Engineer: The target is an NAD-dependent epimerase/dehydratase domain-containing protein.

Target sequence: MDKARELGEEGVAGHAVPGDLSGPLSEATHLLISAGPDEGGDPMLKVLREEILRKAPQLEWAGYLSTTGVYGDHDGAWVDESTPLTPTTRRGALRVAAEAEWRSIPGLPLHIFRLAGIYGPGRGPFFKVRSGRARRIVKPGQVFSRIHVEDIAQVLAASIERPDPGAVYNLCDDDPAPPQDVIAYAAQLLGLPLPPEEDFETAEMTPMARSFYAESKRVRNRKIKTDLDVRLKYPTYREGLAALLAEETEKGAGD

Starting nanobody, numbered sequentially along the chain: EVQLVESGGGLVQPGGSLRLSCAASGYTSDIIWTGWYRQAPGKGREFVAAIESDGYINYADSVKGRFTISRDNSKNTVYLQMNSLRAEDTAVYYCAAVDDGMDGDDYWGQGTQVTVSS

Structure prediction before any mutation:
Amino acid sequence: MDKARELGEEGVAGHAVPGDLSGPLSEATHLLISAGPDEGGDPMLKVLREEILRKAPQLEWAGYLSTTGVYGDHDGAWVDESTPLTPTTRRGALRVAAEAEWRSIPGLPLHIFRLAGIYGPGRGPFFKVRSGRARRIVKPGQVFSRIHVEDIAQVLAASIERPDPGAVYNLCDDDPAPPQDVIAYAAQLLGLPLPPEEDFETAEMTPMARSFYAESKRVRNRKIKTDLDVRLKYPTYREGLAALLAEETEKGAGD
Amino acid sequence: EVQLVESGGGLVQPGGSLRLSCAASGYTSDIIWTGWYRQAPGKGREFVAAIESDGYINYADSVKGRFTISRDNSKNTVYLQMNSLRAEDTAVYYCAAVDDGMDGDDYWGQGTQVTVSS
């Protein structure tokens, strides 16, 4: 039951889907929107637009969880919050439209958080490495940016403490890294053999898995440090994976 | 380990219907894409249909209007309803899934046979 645990220290309400949120929304001082759009637009706004329009000027803080996919491919180059939005995927384009839709709500004290690849408990590489299903797919020059879920929670809490309506923040760690290096490190931590290496051009992959490799960019995180005074708990995937493994070991994971 | 198990295949007459299921078990919380592929004897693997976690659906042109993909999140199961079946739909049907993990890789089931007898 890990609902909004990482966000639950405050009076934060955030739900995806149609429903009876009108009661909780009328009492809320803070709103967190975590649901992604579909082709019909933002699912919360489809259902609750009128309530949100009415409540928006009264909120102390609103946050929208977006994605660094809004930037699209940059051939491995660095991007920051001032970089134009040039999505290369349908999902990226839908997310750009959703950011714009939420921005259009008058009086909403909106903060946009563009998340890099999320990892943490329940979202890590150790299961695949232990099961022998992991592989190190290599595309020269490919990197992914990542963020540990606890650092997402830290940034959101910091933004609530230092509101700046209209702000956009990239949420990522300090080390954009190739996926094969992350897998190799996970195997090293487990004391297991290095998973097989495969060339991206010949690796058998679904189109969705291949689409992750269509975008390579390095996401800058300076703004959360300068504006929100954030000090990442997990500055790189190395610290993050070590902590993830330590948690699994404490759980006595019946592996 | 994530396991994908296909079921619902069988023998059917032309014009008939079958519903395939792809049940995911194990570490399933991160699955963002589930799709169906098929492979006829002597042919390469062919995309059939896919559904994404945000509800986006894509079909191969050869099955549009006849096949419907759907998902039941409470059962971690994706369905492929196949109507108006034809002899050329005869194949082994495979389920594939992609998770939101750090490595950007996919999972495959072992397949279920669909035979449309002419």

Analyst: All structures and binding effects here are computed predictions, not measurements.

Engineer: In the first trial, is binding lost with Tyr27→Asp in the binder's CDR1?

Analyst: No, it is predicted to improve. The tyrosine rests against the target's Gly122, which the aspartate only grazes. The gains appear in CDR3: binder Met102 trades a backbone hydrogen bond to target Arg146 for one to Ile118, and binder Asp103 meets target Phe144. Binder Asp100 also swaps its salt bridge to target Arg123 for a backbone hydrogen bond. Any benefit may therefore be indirect. Asp27 joins the parent sequence.

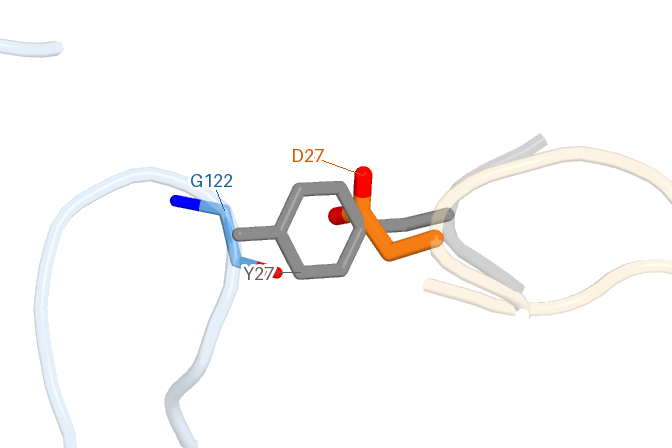
Tyr27→Asp near target Gly122, with the old binder laid onto the new pose, the old side chain gray, the new one orange and target residues blue. Each close-up shows one of several predicted models, with close polar atoms joined by dashes; only those that persist from model to model count as bonds in the text.

Engineer: Does Asp106→Tyr in CDR3 make this a better binder?

Analyst: No, a far worse one, by prediction. The aspartate lies against target Thr206 and Ala209, with a backbone hydrogen bond to Lys128. Tyrosine keeps the latter two and hydrogen-bonds to target Arg135, but loses Thr206. A large neutral ring probably suits this polar spot less well than a compact acid. Asp106 stays.

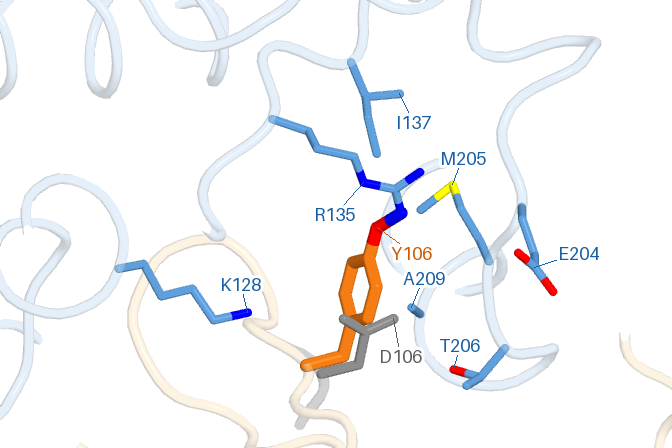
Asp106→Tyr, with target Lys128, Arg135, Thr206 and Ala209.

Engineer: Should Ile32→Val in CDR1 go into the affinity-maturation round?

Analyst: No, it seems to undermine predicted binding. Isoleucine touches both Met208 and Phe212 on a target helix, while valine, a carbon shorter, reaches only Met208. Binder Val98 picks up Phe212 and other CDR3 contacts rearrange, apparently without making up the loss. The parent sequence keeps Ile32.

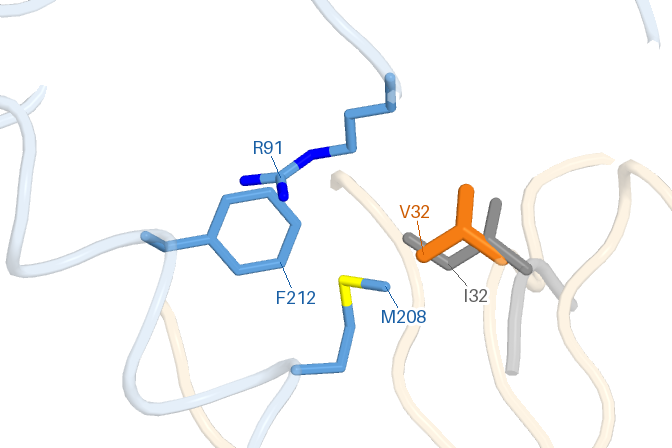
Ile32→Val, with target Arg91, Met208 and Phe212.

Engineer: After Tyr107→Asp in CDR3, does the binder attach better than before?

Analyst: No, about as before in the model. Tyrosine leans on target Lys128, and aspartate forms a salt bridge with it instead. Lysine offers both a hydrocarbon stem and a charged tip, so either partner can suit it, and the exchange may simply be even. Tyr107 remains.

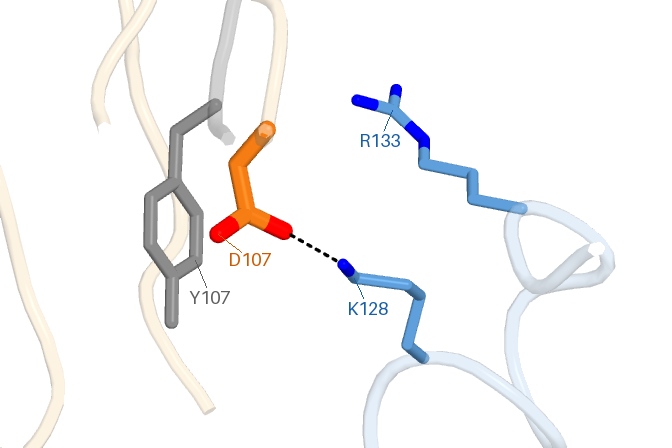
Tyr107→Asp, with target Lys128 and Arg133.

Engineer: Would the Trp33→Tyr variant, in CDR1, be a stronger or a weaker candidate?

Analyst: Stronger, the prediction suggests. Tryptophan covers target Thr206, Pro207 and Met208. Tyrosine gives up Pro207 but holds the others, and the binder's framework Tyr37 now reaches Thr206 too. The smaller ring may let this face of the nanobody settle more closely against the target. Tyr33 is carried forward.

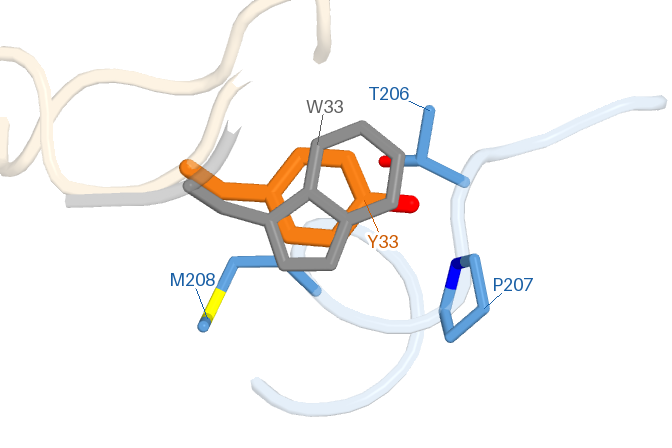
Trp33→Tyr, with target Thr206, Pro207 and Met208.

Engineer: Is binding lost with Met102→Ala in CDR3?

Analyst: No, it is predicted to be preserved. Methionine contacts target Tyr119 and Arg146, with a backbone hydrogen bond to the arginine. Alanine loses Tyr119 and that bond, but sits against Gly117 and Arg146. The long side chain thus looks dispensable despite its contacts. With nothing gained, the parent sequence retains Met102.

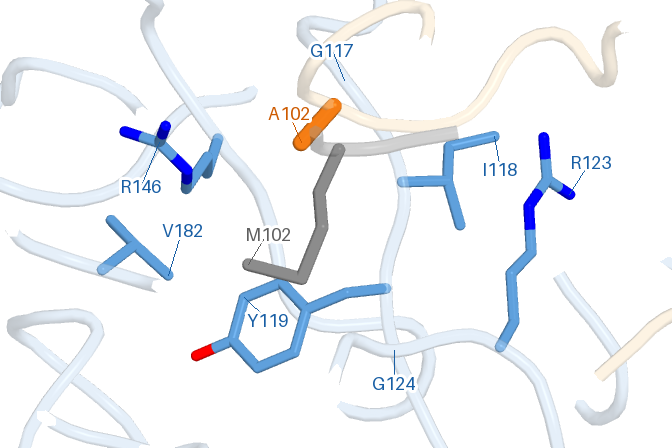
Met102→Ala, with target residues including Gly117, Tyr119 and Arg146.

Engineer: Does Asp106→Leu in CDR3 make a better binder?

Analyst: No, the modelled binding is far worse. In the current parent sequence, Asp106 forms a salt bridge with target Arg135, hydrogen-bonds to both the side chain and backbone of Thr206, and bonds through its own backbone to Lys128. Leucine still touches Thr206 and Ala209 but makes none of those polar links. Since tyrosine also fares badly, the likely requirement is the carboxylate, which can pair with a charge and accept hydrogen bonds at once. Asp106 is kept.

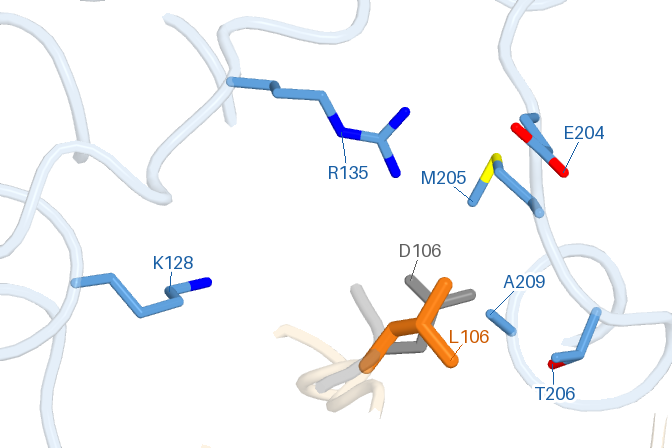
Asp106→Leu, with target Lys128, Arg135, Thr206 and Ala209.

Engineer: Should Gly104→Val in CDR3 go into affinity maturation?

Analyst: No, it is expected to undermine binding severely. Glycine just skims target Phe144, Met205, Ala209, Phe212 and Tyr213. Valine presses against all but Met205 and adds a backbone hydrogen bond to Tyr213, which sounds attractive. But the pose shifts: although new contacts form elsewhere, binder Asp30 loses its salt bridge to target Arg123, and binder Ile32 leaves target Met208. I infer that a branched side chain cannot fit without displacing the nanobody. Gly104 stays.

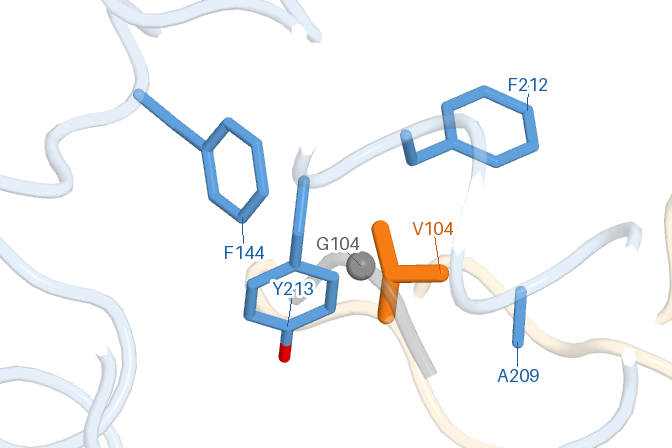
Gly104→Val, with target Phe144, Ala209, Phe212 and Tyr213.

Engineer: Does the binder attach better after Tyr56→Arg in CDR2?

Analyst: No, predicted attachment is much the same. Both residues lie against target Arg90, though arginine brings a like charge close to it. Arginines can stack despite their charge, which might explain the tolerance. The substitution is not adopted.

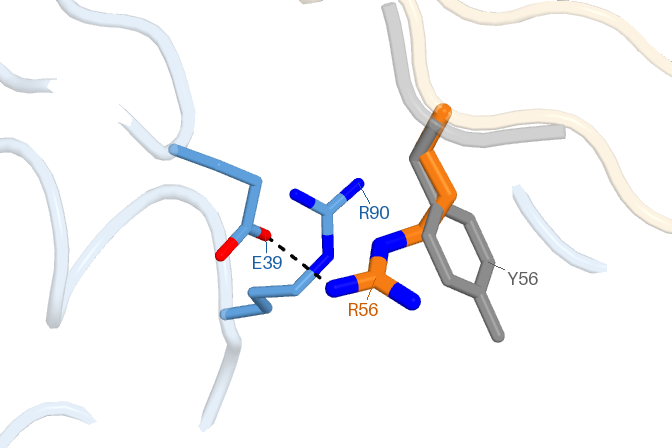
Tyr56→Arg, with target Glu39 and Arg90.

Engineer: Would Gly101→Ser in CDR3 give a stronger or a weaker candidate?

Analyst: A stronger one, according to the model. Glycine lightly brushes target Gly117 and Ile118, and serine is just as loosely in touch with Ile118, Arg123 and Phe212. These contacts don't explain the gain. Serine might restrict the loop's flexibility, but that is conjecture. Ser101 enters the parent sequence.

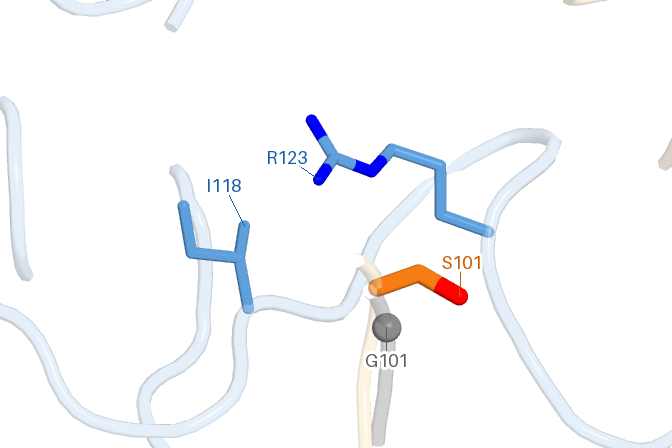
Gly101→Ser, with target Ile118 and Arg123.

Engineer: Is binding lost with Asp103→Asn in CDR3?

Analyst: Yes, predicted binding declines. Aspartate sits against target Phe144 and forms a salt bridge with Arg146. Asparagine makes a neutral hydrogen bond to that arginine and touches Pro179 instead of Phe144, while binder Met102 loses target Pro125. The two side chains are nearly the same size, so the missing charge is the likeliest cause. Asp103 remains.

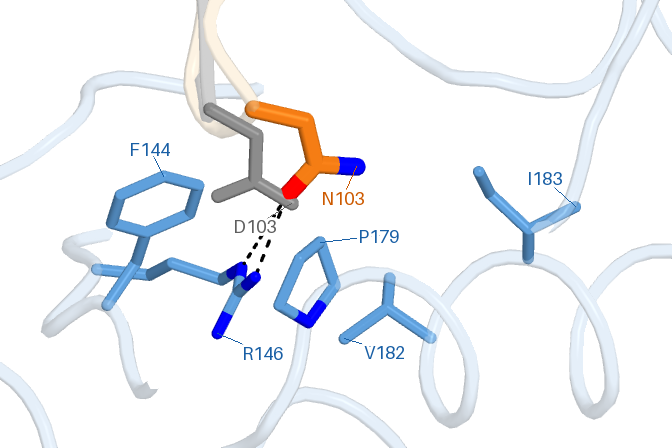
Asp103→Asn, with target residues including Phe144, Arg146 and Pro179.

Engineer: Does Asp99→Glu in CDR3 improve the binder?

Analyst: No, it is no different in the prediction. Either acid makes only glancing contact with target Phe212, so the extra length seems to find nothing useful. A backbone hydrogen bond appears between binder Asp54 and target Glu39, without evident benefit. The parent sequence is unchanged.

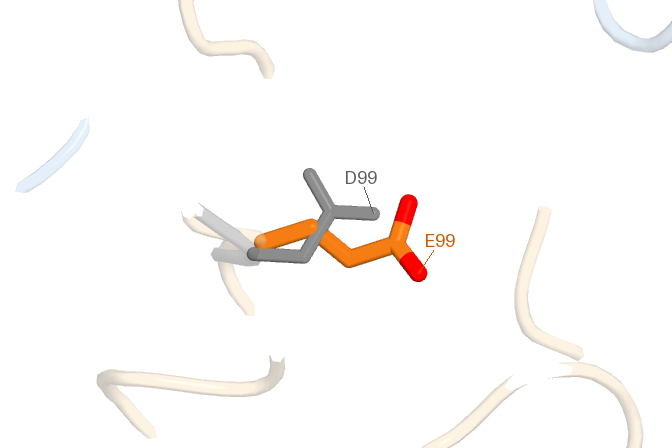
Asp99→Glu, with no target residue close enough to be drawn.

Engineer: With Tyr33 and Ser101 now present, should Ile32→Val in CDR1 go into affinity maturation?

Analyst: No, it again seems to weaken modelled binding. Valine holds target Met208 and loses Phe212, as before. This time binder Asp100 touches Phe212, and the design still falls short. The same loss in two backgrounds supports the idea that isoleucine's reach matters, so it stays.

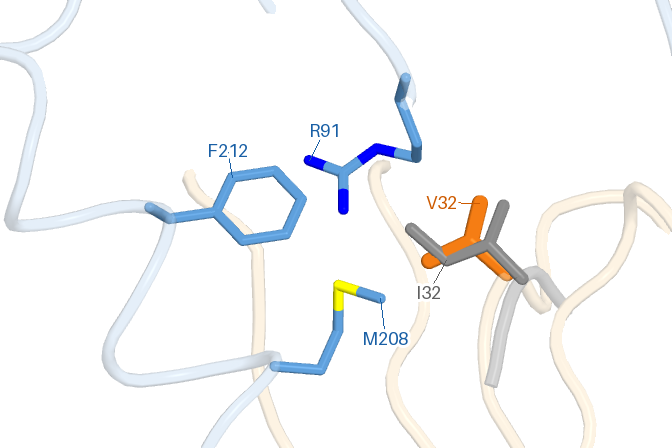
Ile32→Val, with target Arg91, Met208 and Phe212.

Engineer: Does the binder attach better after the reversion Asp27→Tyr in CDR1?

Analyst: No, it is predicted to attach about as before. Aspartate sits at the very edge of contact with target Gly122 and Arg123, while tyrosine rests against Arg123. The earlier advantage of aspartate doesn't recur, so it may depend on the surrounding sequence rather than on any contact of its own. Asp27 is retained.

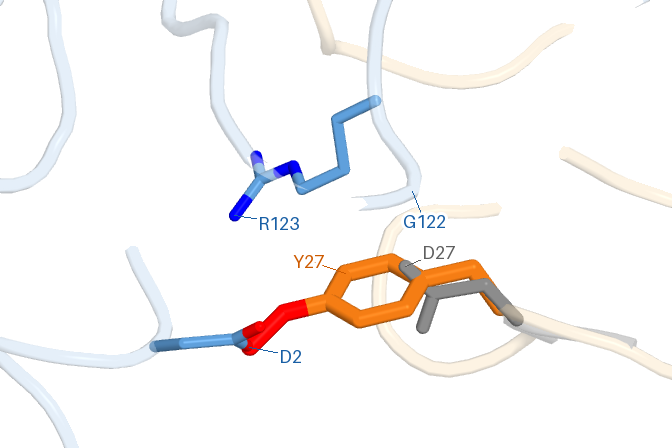
Asp27→Tyr, with target Asp2, Gly122 and Arg123.

Engineer: Which design is best overall?

Analyst: The one carrying Tyr27→Asp, Trp33→Tyr and Gly101→Ser. Its predicted binding is far better than the starting design's, and its interface is modelled with confidence.

Final sequence: EVQLVESGGGLVQPGGSLRLSCAASGDTSDIIYTGWYRQAPGKGREFVAAIESDGYINYADSVKGRFTISRDNSKNTVYLQMNSLRAEDTAVYYCAAVDDSMDGDDYWGQGTQVTVSS

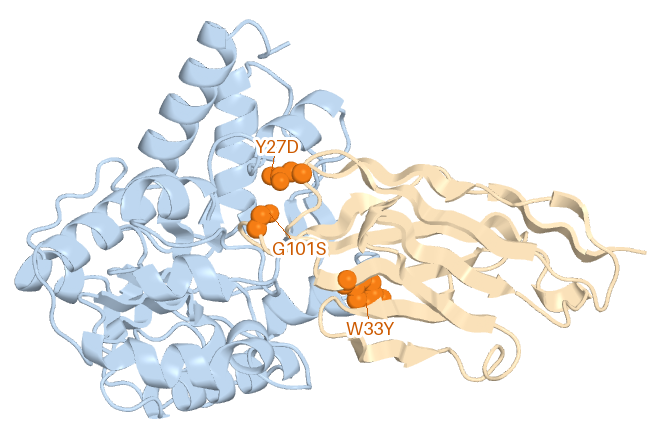
The whole final complex, with the target pale blue, the binder pale orange and the side chains that differ from the start as orange spheres.

Engineer: What does this target want from a binder?

Analyst: The predictions favor acids placed against its arginines. The best evidence is for binder Asp106, at target Arg135 and Thr206, and binder Asp103, at target Arg146. The final model also pairs binder Asp30 with target Arg123, Glu52 and Asp54 with target Arg90, and Asp105 with target Lys128, though no trial changes those binder residues.

Along the target's stretch from Thr206 to Phe212, the predictions favor a well-fitted hydrophobic surface: isoleucine at binder position 32 to span Met208 and Phe212, and tyrosine over tryptophan at 33. In CDR3 they favor serine at 101 and glycine at 104. Binder positions 56, 99, 102 and 107 tolerate the substitutions tried, and the preference at 27 appears to depend on context.

They argue against removing the charge at 103 or 106, shortening Ile32, or adding bulk at 104, where closer local contact comes with a displaced pose.